Client: What chemical problem does this site pose?

Consultant: The target, a four-helix bundle protein from Bacteria candidate phyla, mixes greasy and aromatic side chains with charged ones. A binder has to cover the former without stranding the latter away from water.

Client: We begin with a 93-residue minibinder.

Target: MEVKYRAFYLSINIIKFLEKLSYKVSLKIISDQLIRCITSVGANIVEAKASSSKREFLNYFQISLKSANEAKYWLAMLRELLPEEGKNINVFIQELDEISRIIGTSVLTMKGKRSL

Starting binder: DDDAAARGGAFFSRRARRLLLRFFRLFAKFEEGDHSEEIRRELEEIAERFRELAEDEIREAESEEEREGIRQFDEVMRPELRFMMEEIDAAAQ

A model of the two together, with the target as the first chain:
Amino acid sequence: MEVKYRAFYLSINIIKFLEKLSYKVSLKIISDQLIRCITSVGANIVEAKASSSKREFLNYFQISLKSANEAKYWLAMLRELLPEEGKNINVFIQELDEISRIIGTSVLTMKGKRSL
Amino acid sequence: DDDAAARGGAFFSRRARRLLLRFFRLFAKFEEGDHSEEIRRELEEIAERFRELAEDEIREAESEEEREGIRQFDEVMRPELRFMMEEIDAAAQ
């Protein structure tokens, strides 16, 4: 599956998971931050693929990578506050790790530094 | 340096992550009913330390991309931390 579709479906799955959580201010704030950054991952992959220059492409992928790293942080915080959800949250983190590696490898390849 | 560029710049320092985790753990205890003055004071201290840390990390940053990332995160989180502190103050009344 192409990485943009992986990011899209990961976003949908995370949002559905978040909709099932009981209301607490702490969980709401974390959820809002997570939704913002997880949706940014996919959006910036799409923008990169639509770009017309190598510089523009790299910029969007770097934004996507930053957003993925931030999303992993918020997921880890949710795991800390909701240990009973740990297995579900770990599945999300693992998929995001794989997406991050794909994005990161593409950035290094475009810069000519991948082989080292 | 190349790895930093691949990641889109520095953002989440280990110190900032620890402070936020402590803040959210304590706030969760408050939400579970622990409205002690000790918890309120500790939350205020952490919020202030988070702001000071952001200023320190901006000063210590080696690139403008790193500084901008720290600023953007601080700008996002400062209103949220303020809102959470307002919830604590409202419960005291």

Consultant: Every structure and outcome here is computed, not measured.

Client: Classify the effect of F24H on binding.

Consultant: Sharply decreased, as predicted. The binder's Phe24, in helix 2, rests against the target's Ser26, Ile29, Ile30 and Met77. With histidine, no reliable binding arrangement emerges, probably because a polar ring suits this greasy patch poorly.

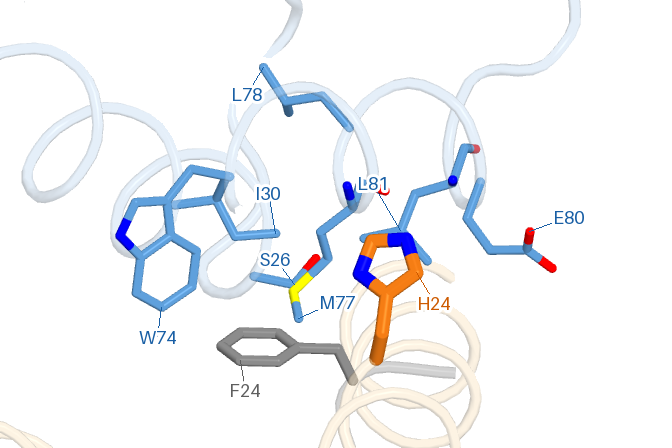
F24H on the earlier pose near target Ile30 and Met77, with the old side chain gray, the new orange and target residues blue. In every panel, a dashed line is a polar contact in that particular model; the text follows the consensus of the predictions, so the two can differ.

Client: How's binding affected by F11L+E80S?

Consultant: Very negatively, in the prediction. Binder loop position 11 has no lasting contact either way, and Ser80 in helix 4 meets target Ile29 as Glu80 did. Binder Leu20 leaves target Tyr73, but that hardly explains so large a drop.

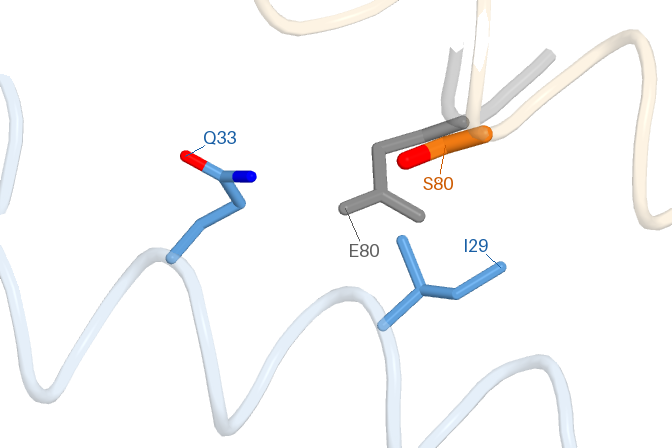
E80S beside target Ile29 and Gln33.

Client: Would swapping the running best for E31A+V76L improve our hit?

Consultant: No, expect a major setback, with no dependable pose. Binder Glu31 hydrogen-bonds to the backbone of target Val25 and Ser26 and to the Ser26 side chain, which alanine cannot do. That is the likelier cause, since binder Val76 only grazes the target, but the substitutions aren't separated.

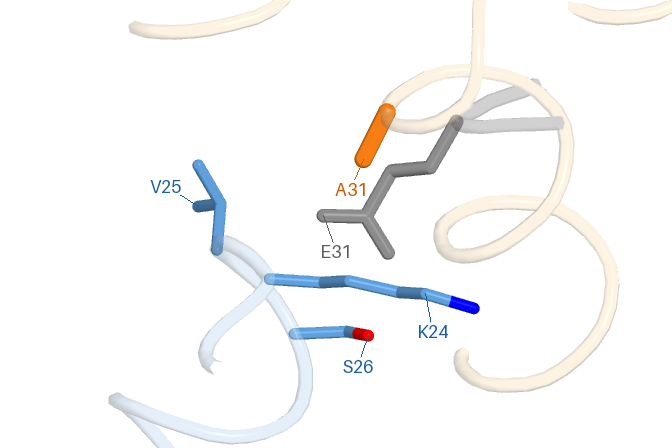
E31A near target Lys24, Val25 and Ser26.

Client: Predict the direction in which G69D shifts affinity.

Consultant: Upward; affinity likely rises. Binder Gly69 in helix 4 had no stable partner, whereas aspartate forms a salt bridge with target Lys66. That charge pairing plausibly outweighs some packing lost along helix 2. This mutant becomes the running best.

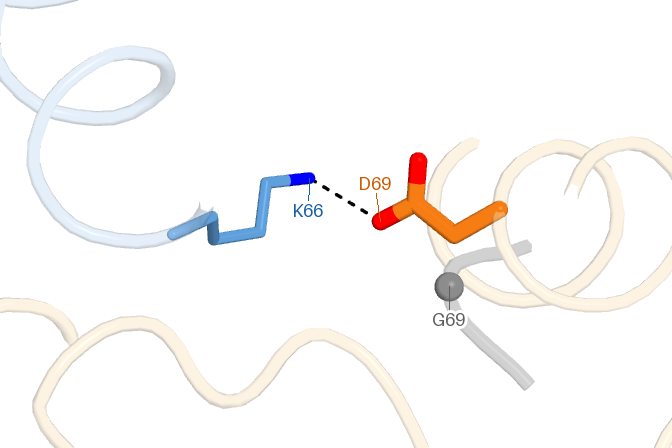
G69D beside target Lys66.

Client: True or false: L20H would boost affinity.

Consultant: False; predicted affinity plunges. Binder Leu20 only brushes target Tyr73, Trp74 and Met77. Histidine packs against Tyr73 and hydrogen-bonds to it, but binder Arg17 and Leu21 lose their backbone-mediated bonds to that tyrosine. The new bond may come at its neighbours' expense.

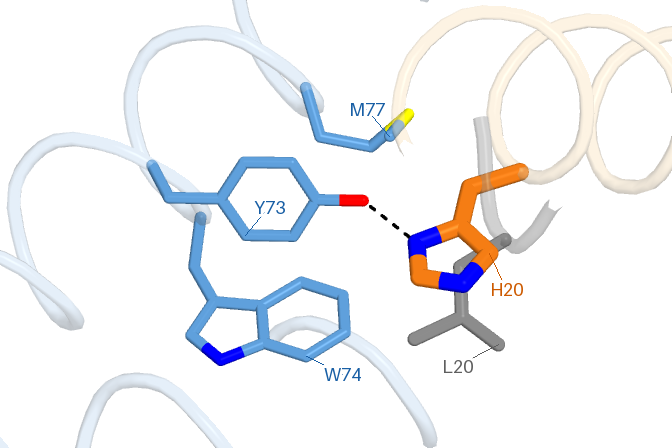
L20H near target Tyr73, Trp74 and Met77.

Client: How would you classify R17Q+V76N?

Consultant: Predicted binding increases. Binder Gln17 keeps arginine's packing and backbone hydrogen bond with target Tyr73. Asn76 replaces valine's glancing contact with a hydrogen bond to target Gln33, a natural pairing of amides. Either could be responsible, and both join the running best.

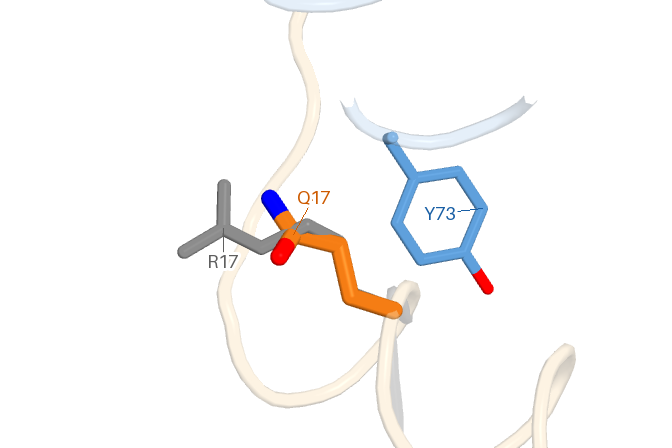
R17Q beside target Tyr73.

Client: What does F12L+M77N do to binding?

Consultant: It is predicted to suffer badly. Binder Phe12 covered target Glu70 and Tyr73, while leucine reaches only Tyr73. Binder Asn77 still meets target Trp74, but is shorter and more polar than methionine. Reduced hydrophobic cover at either spot may be to blame.

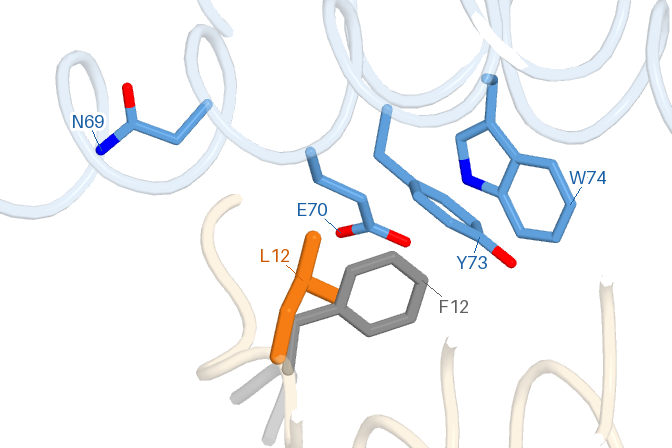
F12L near target Glu70 and Tyr73.

Client: Would F27L improve on the running best?

Consultant: No, a predicted setback. Binder Phe27 lies against target Val25. Leucine touches both Val25 and Ser26, but the binder shifts, losing hydrogen bonds to target Tyr73 and Gln33. The larger ring may help set the docking angle.

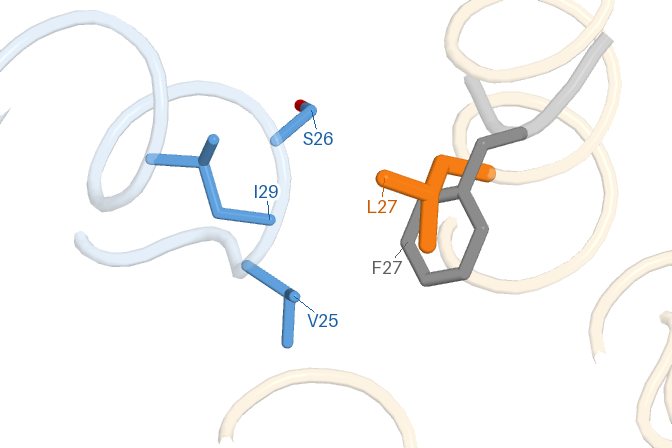
F27L near target Val25, Ser26 and Ile29.

Client: Which way does A10H+E31P move affinity?

Consultant: Steeply downward, the prediction says. Binder Ala10's backbone hydrogen bond with target Glu70 disappears, as do all of Glu31's contacts, and the binder moves. Proline has no carboxylate and can distort a helix, though either substitution may contribute.

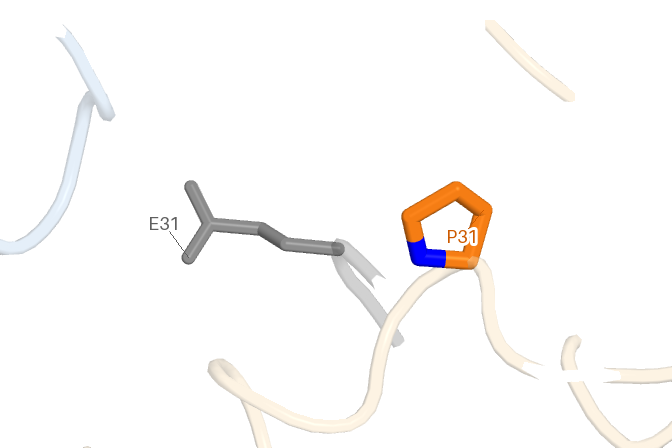
E31P, with the old binder overlaid on the new pose and no target residue close enough to draw.

Client: True or false: E31Q+N76S would raise affinity.

Consultant: False; modelled affinity falls greatly, and no trustworthy pose remains. Glutamine keeps binder Glu31's size but lacks its charge, which the target's backbone NH groups may favor. Serine may also be too short to replace Asn76's bond to target Gln33.

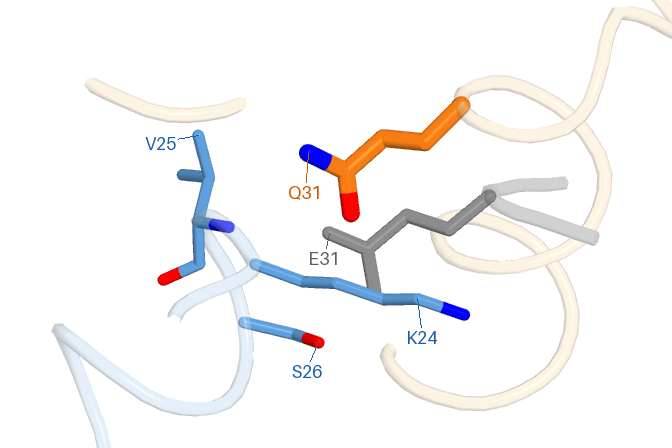
E31Q near target Lys24, Val25 and Ser26.

Client: Classify A4L.

Consultant: Predicted binding is essentially unchanged. Neither alanine nor leucine at this spot in binder helix 1 holds on to the target, so the extra bulk apparently buys nothing. The running best keeps alanine.

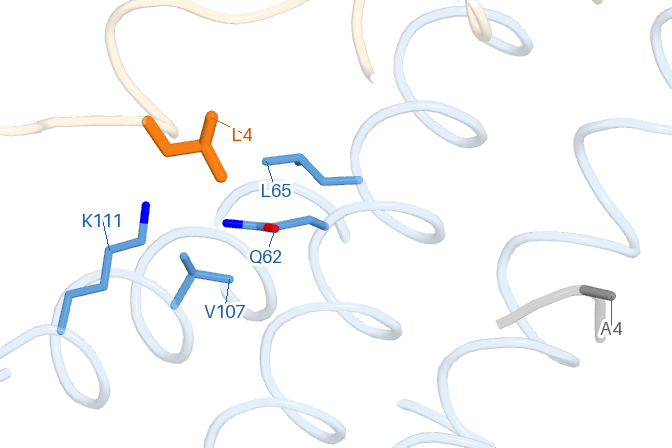
A4L near target Gln62, Leu65, Val107 and Lys111, with the old binder overlaid on the new pose.

Client: How's binding affected by F73L+N76D?

Consultant: Negatively, as modelled. Binder Phe73 skimmed target Glu70, and leucine loses even that. Asp76 drops the hydrogen bond to target Gln33, perhaps because it cannot donate one as asparagine can. A new salt bridge from binder Glu32 to target Lys24 doesn't compensate.

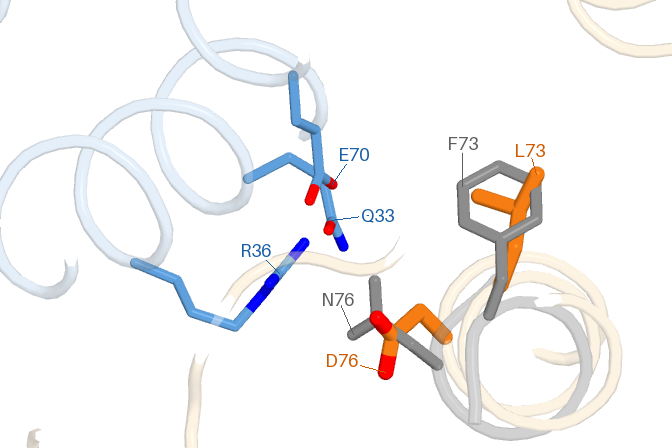
N76D and F73L near target Gln33, Arg36 and Glu70.

Client: Would switching to R7H improve our hit?

Consultant: No, it's predicted to be a lateral change. Binder Arg7 makes only fleeting contact with target Ile63, and histidine has no regular partner, so little seems at stake. Arginine stays.

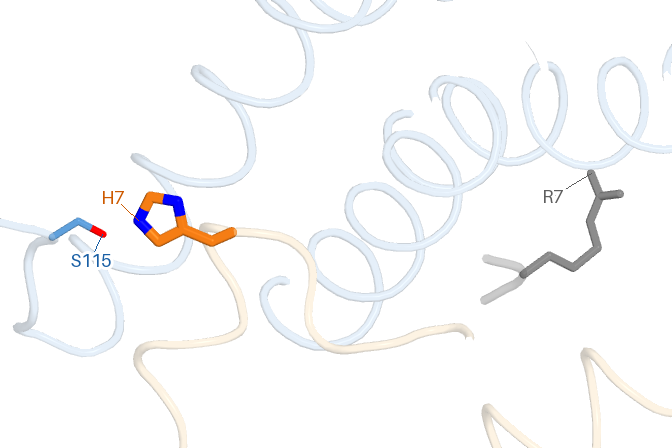
R7H near target Ser115, with the old binder overlaid on the new pose.

Client: Predict the direction for E65N+D69K.

Consultant: Downward; affinity likely drops a long way. Binder Glu65 and Asp69 both form salt bridges with target Lys66, and neither replacement engages it. Removing the acids and putting a positive charge near that lysine is a plausible cause.

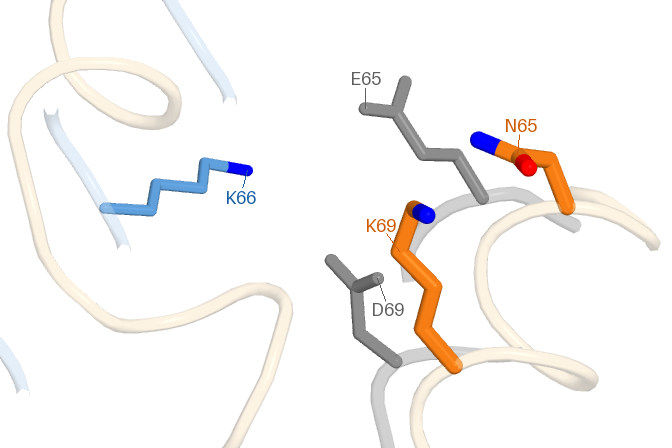
E65N and D69K near target Lys66.

Client: True or false: G9P+L21M would boost affinity.

Consultant: True, predicted affinity goes up. In the binder's loop, Pro9 packs against target Lys66 and trades glycine's backbone bond with target Ser67 for one with Asn69. Met21 keeps leucine's contacts with target Met77 and Glu80 and adds a backbone-mediated bond to Tyr73. A stiffer loop or a more adaptable side chain could explain it, and the running best takes both.

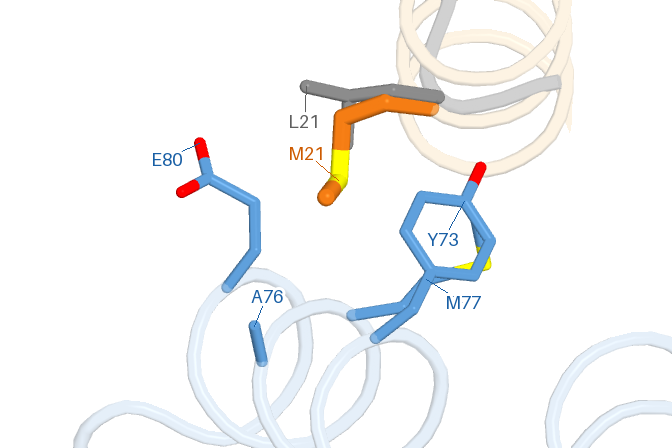
L21M near target Tyr73, Met77 and Glu80.

Client: Classify the effect of L20H+A90E.

Consultant: Greatly decreased, by prediction. Binder His20 again bonds to target Tyr73, while binder Ala6 and Phe11 lose touch with target Leu108 and Asn69, respectively. Position 90 stays off the interface. Histidine is the main suspect, given its earlier result alone.

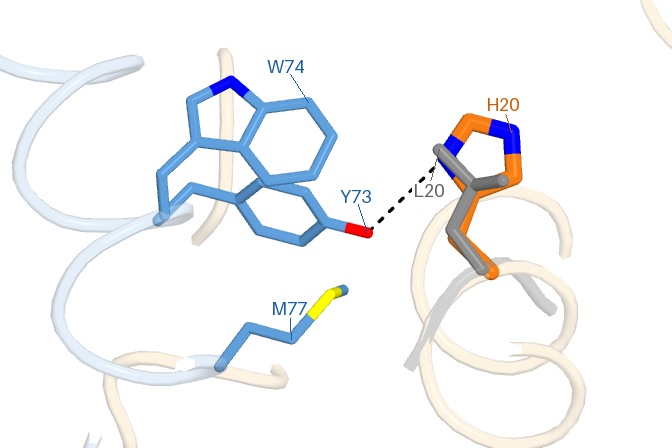
L20H beside target Tyr73, Trp74 and Met77.

Client: How's binding affected by Q17Y+E80D?

Consultant: Very negatively, in the model. Binder Tyr17 extends its packing from target Tyr73 to Met77 but loses glutamine's backbone bond. Binder Asp80 still meets target Ile29 and gains a hydrogen bond to Gln33, while binder Pro9 loses its bond to target Asn69. These trades don't clearly explain the size of the fall.

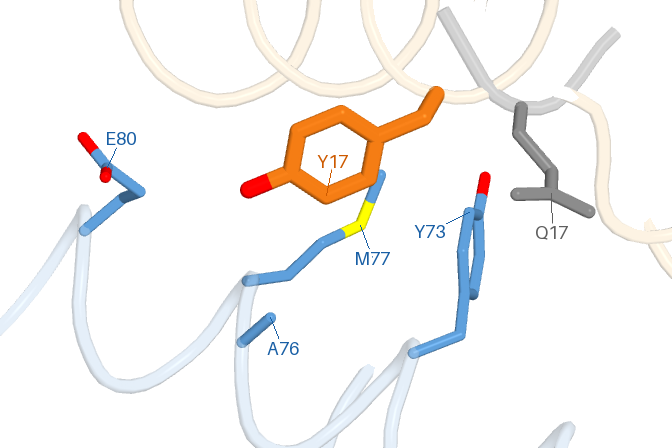
Q17Y near target Tyr73, Ala76, Met77 and Glu80.

Client: Which design is best overall?

Consultant: The one carrying G9P+R17Q+L21M+G69D+V76N, predicted to bind far better than the start, with a confidently modelled interface.

Final binder: DDDAAARGPAFFSRRAQRLLMRFFRLFAKFEEGDHSEEIRRELEEIAERFRELAEDEIREAESEEEREDIRQFDENMRPELRFMMEEIDAAAQ

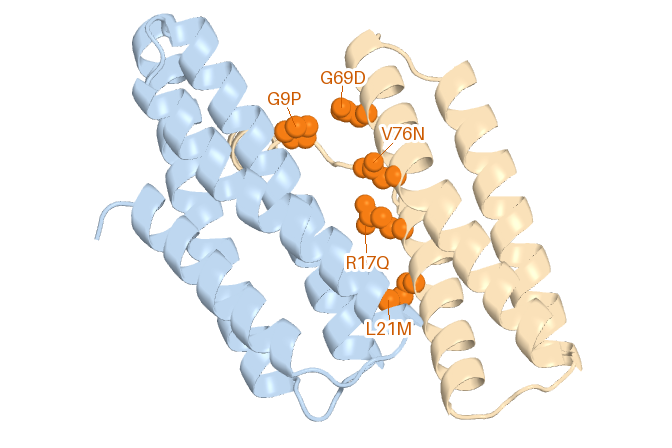
The final complex, with the target pale blue, the binder pale orange and side chains that differ from the start as orange spheres.

Client: So what does this target want?

Consultant: The predictions favor a hydrophobic centre with well-matched polar edges. Binder Phe24 covers target Ile29, Ile30, Trp74 and Met77, Phe27 sits on target Val25, and binder Met77 meets Trp74. Around target Tyr73, they favor binder Gln17, Met21 and a nonpolar Leu20, with Pro9 in the nearby loop.

At the edges, they favor binder Glu31 for the target's Val25 and Ser26 backbone, and acids at binder 65 and 69 for target Lys66. Binder Asn76 accompanied a gain, though its bond to target Gln33 isn't a firm feature of the final model.

They disfavor histidine at binder 20 or 24 and leucine at 27. With less certainty, because these came in paired substitutions, they also disfavor replacing binder Glu31, shortening binder Glu80 or putting lysine at binder 69.